A histidine in an arginine-histidine-glycine motif, the signature of the phosphoglycerate mutase family, lies at one end of the site considered here. The target is a probable phosphoglycerate mutase from Pseudonocardiales, possibly just one domain of it, and the binder is an 80-residue minibinder. All structures and outcomes here are computed, and none comes from an assay.

Target sequence: MRLLLVRHGETASNTERRLDTAMPGPPLTELGHKQARELADALAGEPISAVYASTGLRAQQTAAPTAERFGLPVQVLEGVHEIQVGSLEGRNDTEAYRTYLETVVQWAEGALHVPFPGGGETGQQVLDRFLAAIESIHRPGSTAVVVTHGGAGRMGALALASNVPVELAENLLPNTAVVALEHDGDTWACRSWAGVEITG

Starting binder sequence: SLDALRDLLEDLLELAEEESSGESDDELEEILDFMEDAIDNIGSISYTEFLYFLIDAIDVFEDSPVFDLVIELFQEAFFD

That histidine is the target's His8. With Arg7, Arg58 and His149, it forms a polar pocket around the binder's C-terminal Asp80. The binder's third and fourth helices lie against a target helix running through Thr94, Tyr97, Leu101 and Val105, while its first helix reaches the region of target Leu168 and Leu172. Each round mutates the working design, meaning the best so far, and is compared with it. Mutations always refer to the binder.

In round 1, Ile45Lys is predicted to weaken binding. The loop residue Ile45 makes a backbone hydrogen bond with target Leu168, whereas lysine only grazes target Glu170. The binder's Ser46 and Tyr47 gain hydrogen bonds to Glu170, but Tyr47 loses its bond to target Arg154 and the first helix loses contacts. Since lysine has the same backbone atoms, the side chain probably acts by changing how the loop sits.

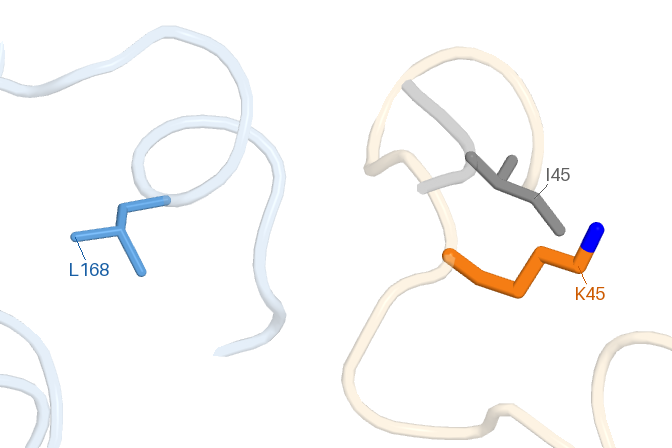
Ile45Lys beside target Leu168, with the old side chain gray, the new one orange and target residues blue. Here and below, any dashes link polar atoms that lie close in one sampled model; the text follows the consensus of the predictions, so the two can differ.

Round 2, Leu5Asn/Ile58Val/Gln75Met, also scores below the working design. Asn5 keeps target Leu172 but lets go of Leu168, and the shorter Val58 keeps target Thr94 but no longer reaches Tyr97. Met75 rests on target Arg17 as glutamine does. Reduced hydrophobic contact is a plausible cause, though no single mutation can be blamed.

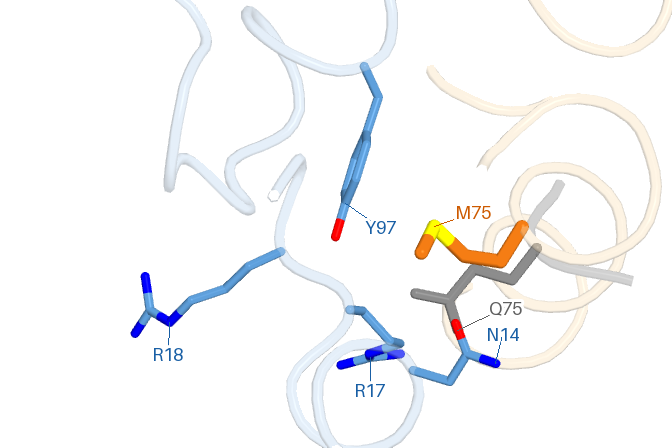
Gln75Met with target Asn14, Arg17, Arg18 and Tyr97.

Leu2Met/Leu51Glu/Ile71Val, in round 3, leaves predicted binding about the same. The binder settles differently, with position 2 moving from target Ala169 to Pro174. Glu51 retains target Val105 but not Val104, and Val71 keeps isoleucine's partners, target Arg17 and Tyr97. Tolerance of a charge at 51 hints that the leucine there is dispensable.

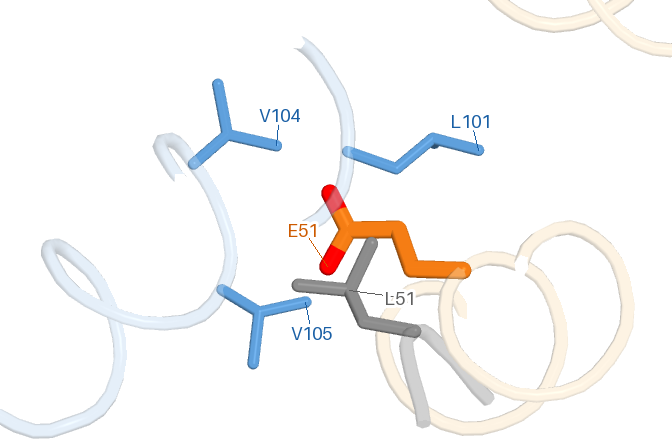
Leu51Glu with target Leu101, Val104 and Val105.

Round 4 tries Ile71Leu, and the calculation shows no clear preference. This fourth-helix position gives up target Arg17 but stays against Tyr97. The aromatic ring seems content with differently branched aliphatic neighbors.

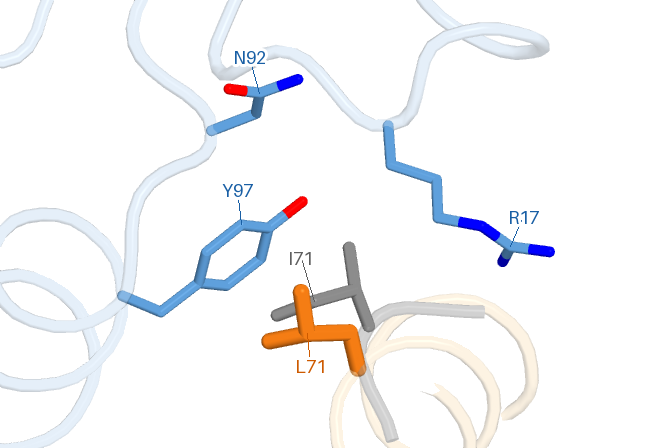
Ile71Leu with target Arg17, Asn92 and Tyr97.

In round 5, Asp59Ser scores level with the working design. Aspartate, on the third helix, forms a salt bridge with target Arg98, which serine hardly reaches. The bridge apparently adds little, as is common where water competes for both charges.

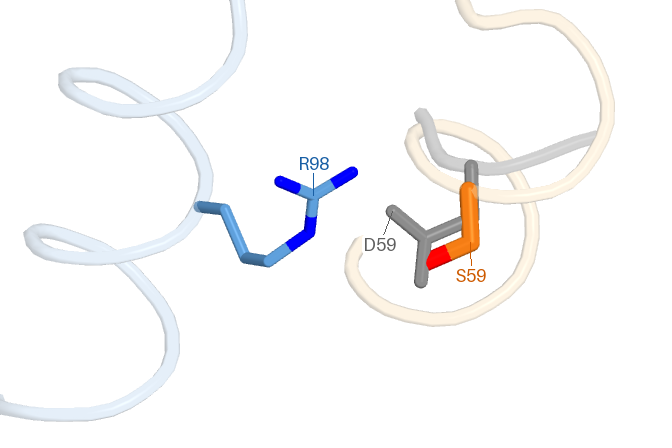
Asp59Ser next to target Arg98.

Round 6 combines Leu51Ala/Glu72Ala/Phe79Lys, with little change in predicted binding. Ala51 withdraws from the target's Val104 and only brushes Leu101 and Val105, while Ala72 forfeits the salt bridge to target Arg17. Lys79 keeps a backbone hydrogen bond to target Arg7 but lacks the ring's contact with Leu19 and Thr21. Binder Phe78 gains target Leu101. A level result could conceal opposing effects.

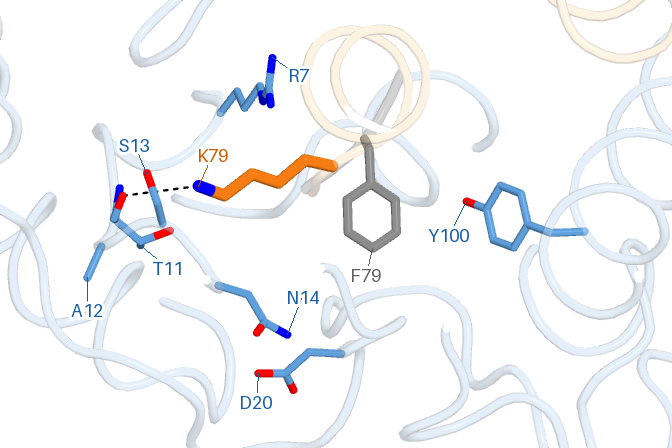
Phe79Lys with target residues including Arg7, Asn14, Asp20 and Tyr100.

Tyr47Thr/Phe74Tyr/Gln75Val, in round 7, is strongly disfavored by the calculation. The binder cannot be placed reliably, so only the old contacts can guide us. Tyr47 lies against target Arg154 and Asn171, Phe74 sits among target Leu19, Tyr97, Tyr100 and Leu101, and Gln75 meets target Arg17. Both aromatic sites are altered at once, and either could be responsible.

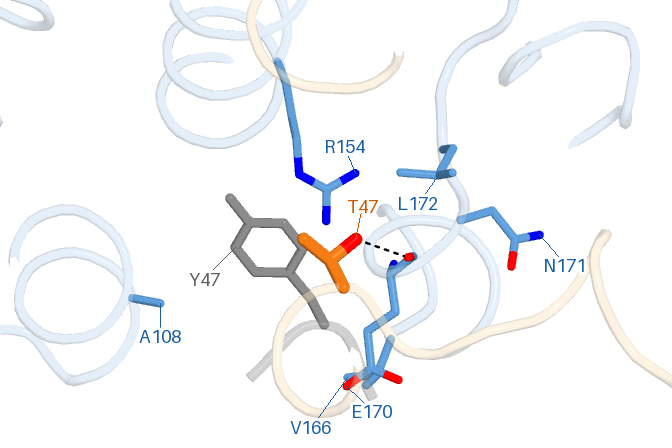
Tyr47Thr with target residues including Ala108, Arg154, Asn171 and Leu172.

With Asp59Gln in round 8, predicted binding is essentially unchanged. Glutamine is longer than serine, yet it too makes only slight contact with target Arg98. Both neutral replacements thus suggest that the salt bridge is optional.

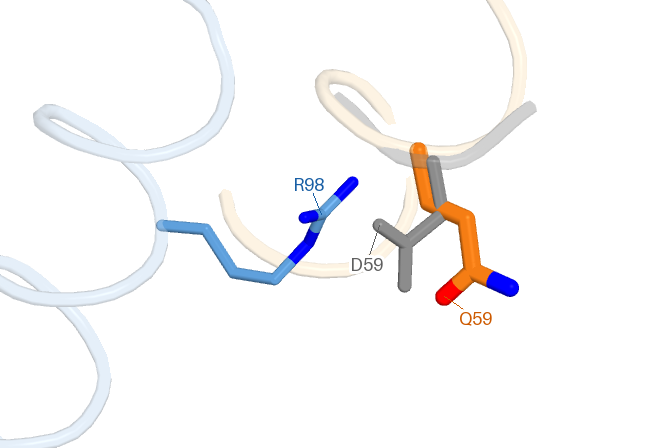
Asp59Gln next to target Arg98.

Round 9, Ile55Leu, is neither favored nor disfavored. Isoleucine touches target Leu101 and Glu102, and leucine keeps only Glu102. Binder Ile58 meanwhile picks up Leu101 and releases Thr94, so a neighbor may be compensating. The starting sequence is still the working design.

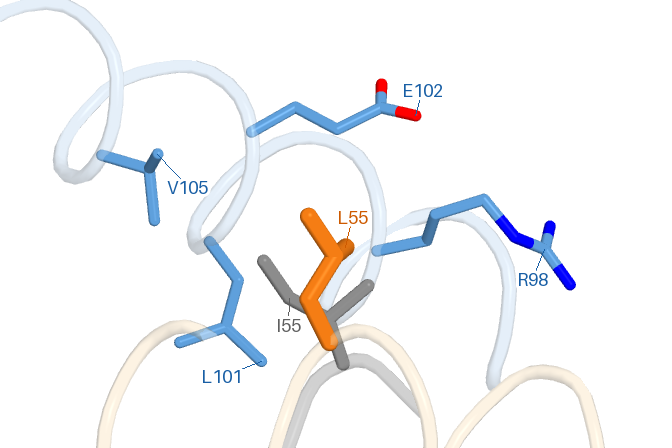
Ile55Leu with target Arg98, Leu101, Glu102 and Val105.

In round 10, Leu51Ala alone is predicted to strengthen binding. Leucine presses against target Val104 and Val105, whereas alanine only skims Leu101 and Val105, and the binder repositions. Its Ile45 trades the backbone bond with target Leu168 for one with Leu172, and its Tyr47 gains a backbone bond to target Glu170, although the first helix loses contacts.

A small, helix-friendly side chain may let the third helix seat more comfortably. In hindsight, the other mutations of round 6 may have offset this gain. Ala51 is carried forward.

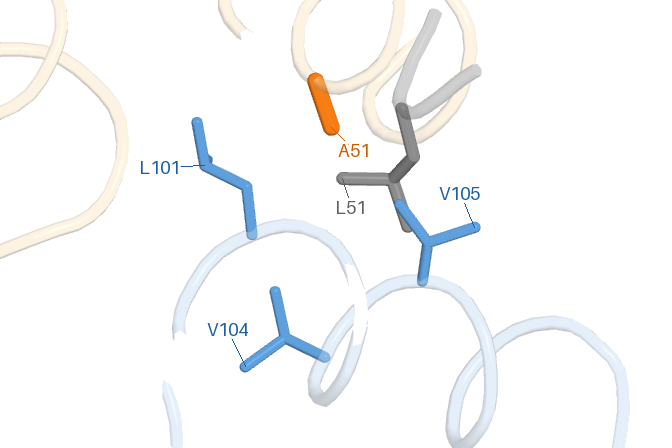
Leu51Ala with target Leu101, Val104 and Val105.

Phe79Met, in round 11, scores about even with the new working design. Phenylalanine in the C-terminal loop now spans target Leu19, Asp20, Thr21 and Tyr100, while methionine holds only Leu19. Binder Ile45 and Phe50 also lose target Leu172, as Ser46 and Tyr47 gain contacts with Glu170. Neither the ring nor those Leu172 contacts appear essential.

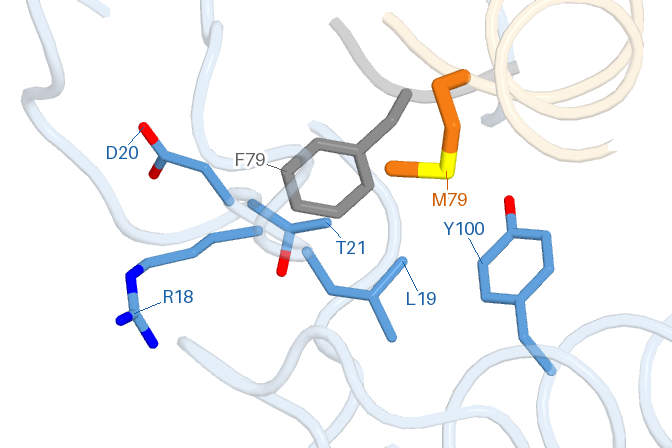
Phe79Met with target Arg18, Leu19, Asp20, Thr21 and Tyr100.

Round 12 makes Tyr47Ser, which is predicted to diminish binding sharply. At the start of the third helix, tyrosine fits against target Ala108, Arg154 and Leu172, and its backbone bonds to Glu170. Serine offers just a hydrogen bond to Arg154. A small polar group evidently cannot replace a broad ring covering nonpolar surface, which would also fit the result with threonine in round 7.

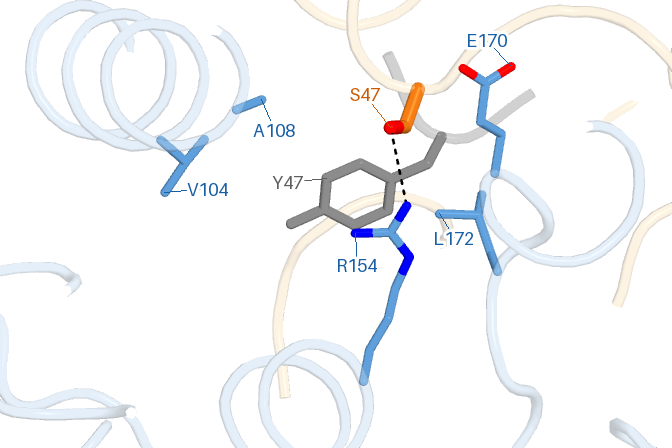
Tyr47Ser with target Val104, Ala108, Arg154, Glu170 and Leu172.

Leu54Gly, in round 13, scores far below the working design. Leucine meets target Leu101, and glycine leaves it nearly untouched. New hydrogen bonds from binder Gln75 to target Tyr97 and from binder Asp80 to target Arg7 do not make up the difference. Glycine probably costs twice, removing hydrophobic contact and destabilizing the middle of a helix.

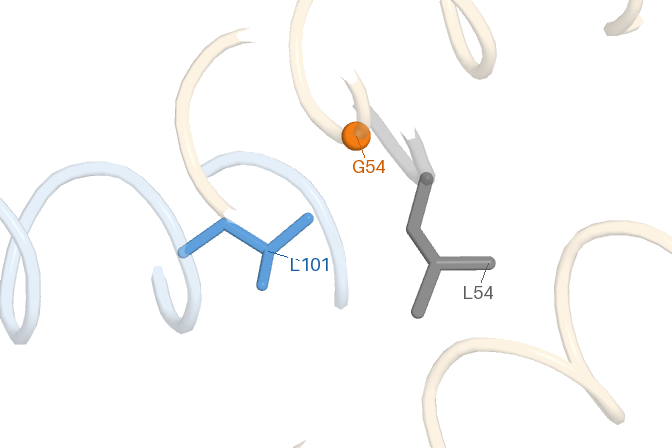
Leu54Gly beside target Leu101.

The calculation heavily disfavors round 14, Ile55Phe/Ile58Ala/Phe74Met, and finds no trustworthy arrangement of the complex. Before mutation, Ile55 touches target Leu101 and Glu102, Ile58 touches Thr94, and Phe74 occupies the patch around Tyr97 and Tyr100. Enlarging one side chain while shrinking or reshaping the others may spoil the fit, but their effects cannot be separated.

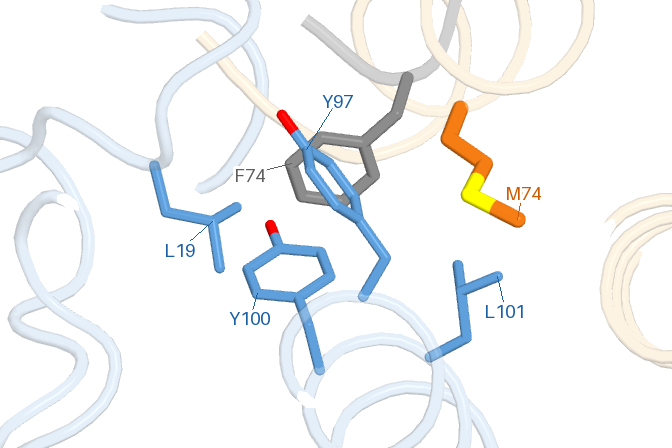
Phe74Met with target Leu19, Tyr97, Tyr100 and Leu101.

Round 15 isolates Phe74Tyr, and it is predicted to weaken binding greatly. Tyrosine touches the same target residues as phenylalanine, namely Leu19, Tyr97, Tyr100 and Leu101, so its own contacts do not explain the drop. Nearby, binder Phe78 loses its backbone hydrogen bond to target Tyr100. The added hydroxyl may crowd this hydrophobic patch or be buried without a partner, and it could have contributed in round 7 too.

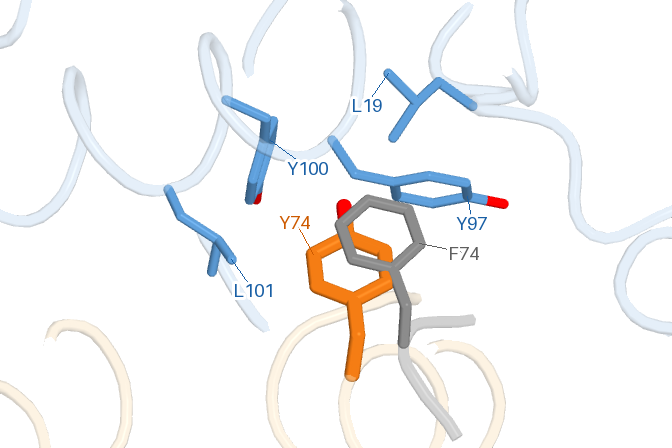
Phe74Tyr with target Leu19, Tyr97, Tyr100 and Leu101.

In round 16, Ile58Tyr/Phe67Tyr/Ile71Leu falls well below the working design. Tyr58 extends from target Thr94 to Tyr97 and Leu101, Tyr67 turns a glancing contact with Thr94 into a hydrogen bond, and Leu71 keeps target Arg17 and Tyr97. However, binder Ile45 and Phe78 lose backbone bonds to the target. Since Ile71Leu alone was neutral earlier, suspicion falls on the tyrosines, whose bulk may disturb the wider fit despite their added contacts.

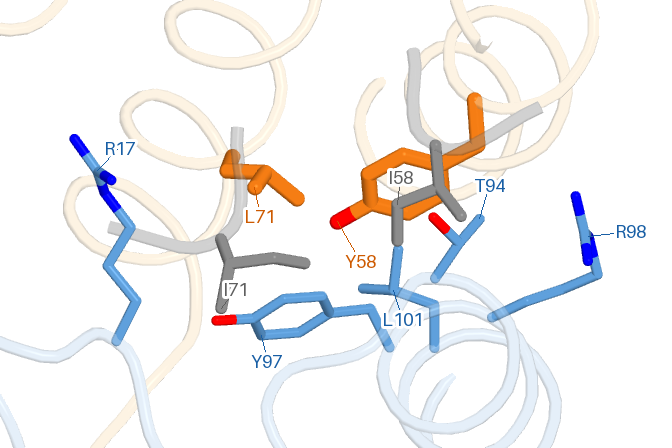
Ile58Tyr and Ile71Leu with target Arg17, Thr94, Tyr97, Arg98 and Leu101.

Round 17, Phe74Val/Gln75His/Phe79Met, is predicted to boost binding. Val74 retains only target Leu101 from the phenylalanine's patch. His75 gives up glutamine's hydrogen bond to target Arg17 but stays against it, while also touching and hydrogen bonding to Tyr97. Met79 lies on target Leu19 and Tyr100. The binder moves again, bringing its Leu2 and Leu5 onto target Leu172.

Phe79Met alone was neutral, which points toward the other mutations or the combination, without singling one out. Perhaps histidine takes over contact with Tyr97 as the ring at 74 departs. All three are carried forward.

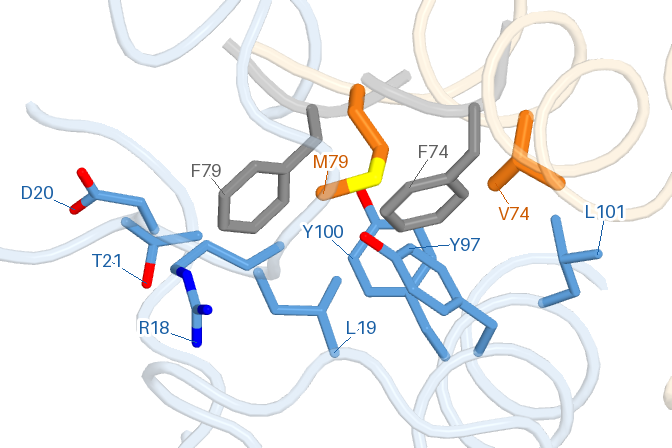
Phe79Met and Phe74Val with target residues including Leu19, Tyr97, Tyr100 and Leu101.

In round 18, Ile58Leu/Val74Phe/Asp80Asn makes no appreciable difference to predicted binding. Leu58 adds target Arg98 to Thr94 and Tyr97, and Phe74 regains its former patch. As the binder reorients, Asn80 leaves the His8 pocket, losing the salt bridge to target Arg58 but also escaping the like charge of Glu82. It hydrogen bonds instead with target Thr11, Ser13 and Asn175. Gains and losses may cancel, and the working design is kept.

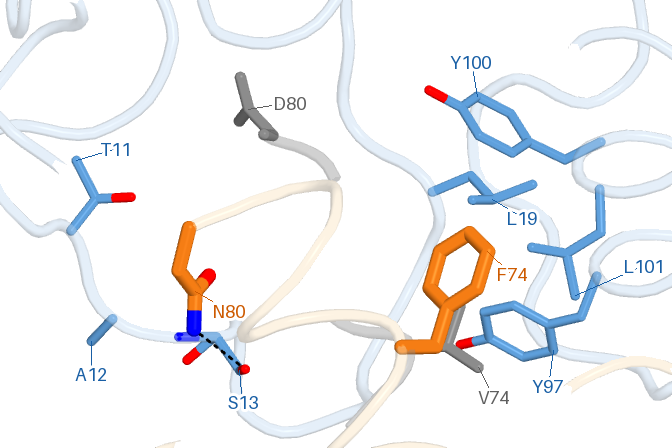
Asp80Asn and Val74Phe, with the old binder laid onto the new pose, near target residues including Thr11, Ser13, Leu19 and Tyr97.

The best design overall is that of round 17, carrying Leu51Ala/Phe74Val/Gln75His/Phe79Met. It scores far above the starting design, and its interface is modelled with confidence.

Final binder sequence: SLDALRDLLEDLLELAEEESSGESDDELEEILDFMEDAIDNIGSISYTEFAYFLIDAIDVFEDSPVFDLVIELVHEAFMD

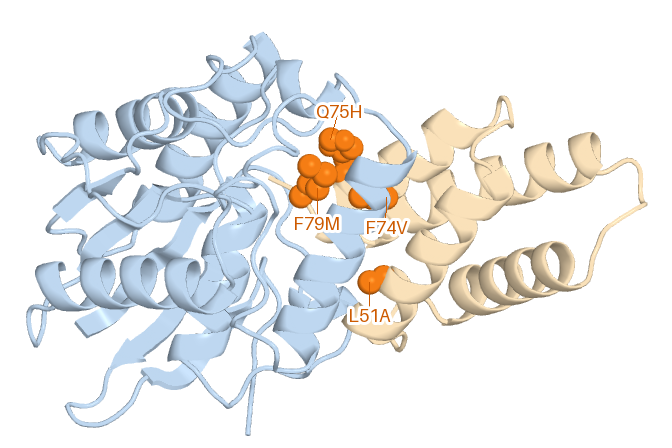
The whole final complex, with the target pale blue, the binder pale orange and side chains that differ from the start as orange spheres.

For this target, the predictions favor a largely hydrophobic binder face along the helix bearing Tyr97, Leu101 and Val105. They favor a large ring at binder position 47, against target Ala108 and Arg154, and leucine over glycine at 54. Medium aliphatic side chains suit 55, 58 and 71, while 51 does better with alanine than leucine. Position 74 accepts phenylalanine, or valine in the company of His75 and Met79, with that histidine engaging target Arg17 and Tyr97.

Charge pairing seems to matter less. Position 59 can do without its salt bridge to target Arg98, and Asp80, though it occupies the His8 pocket, is replaceable in at least one combination. The calculations argue against lysine at 45, a small polar residue at 47, glycine at 54, tyrosine at 74 and, less certainly, tyrosines together at 58 and 67. Throughout, they appear to reward a good overall fit more than added contact.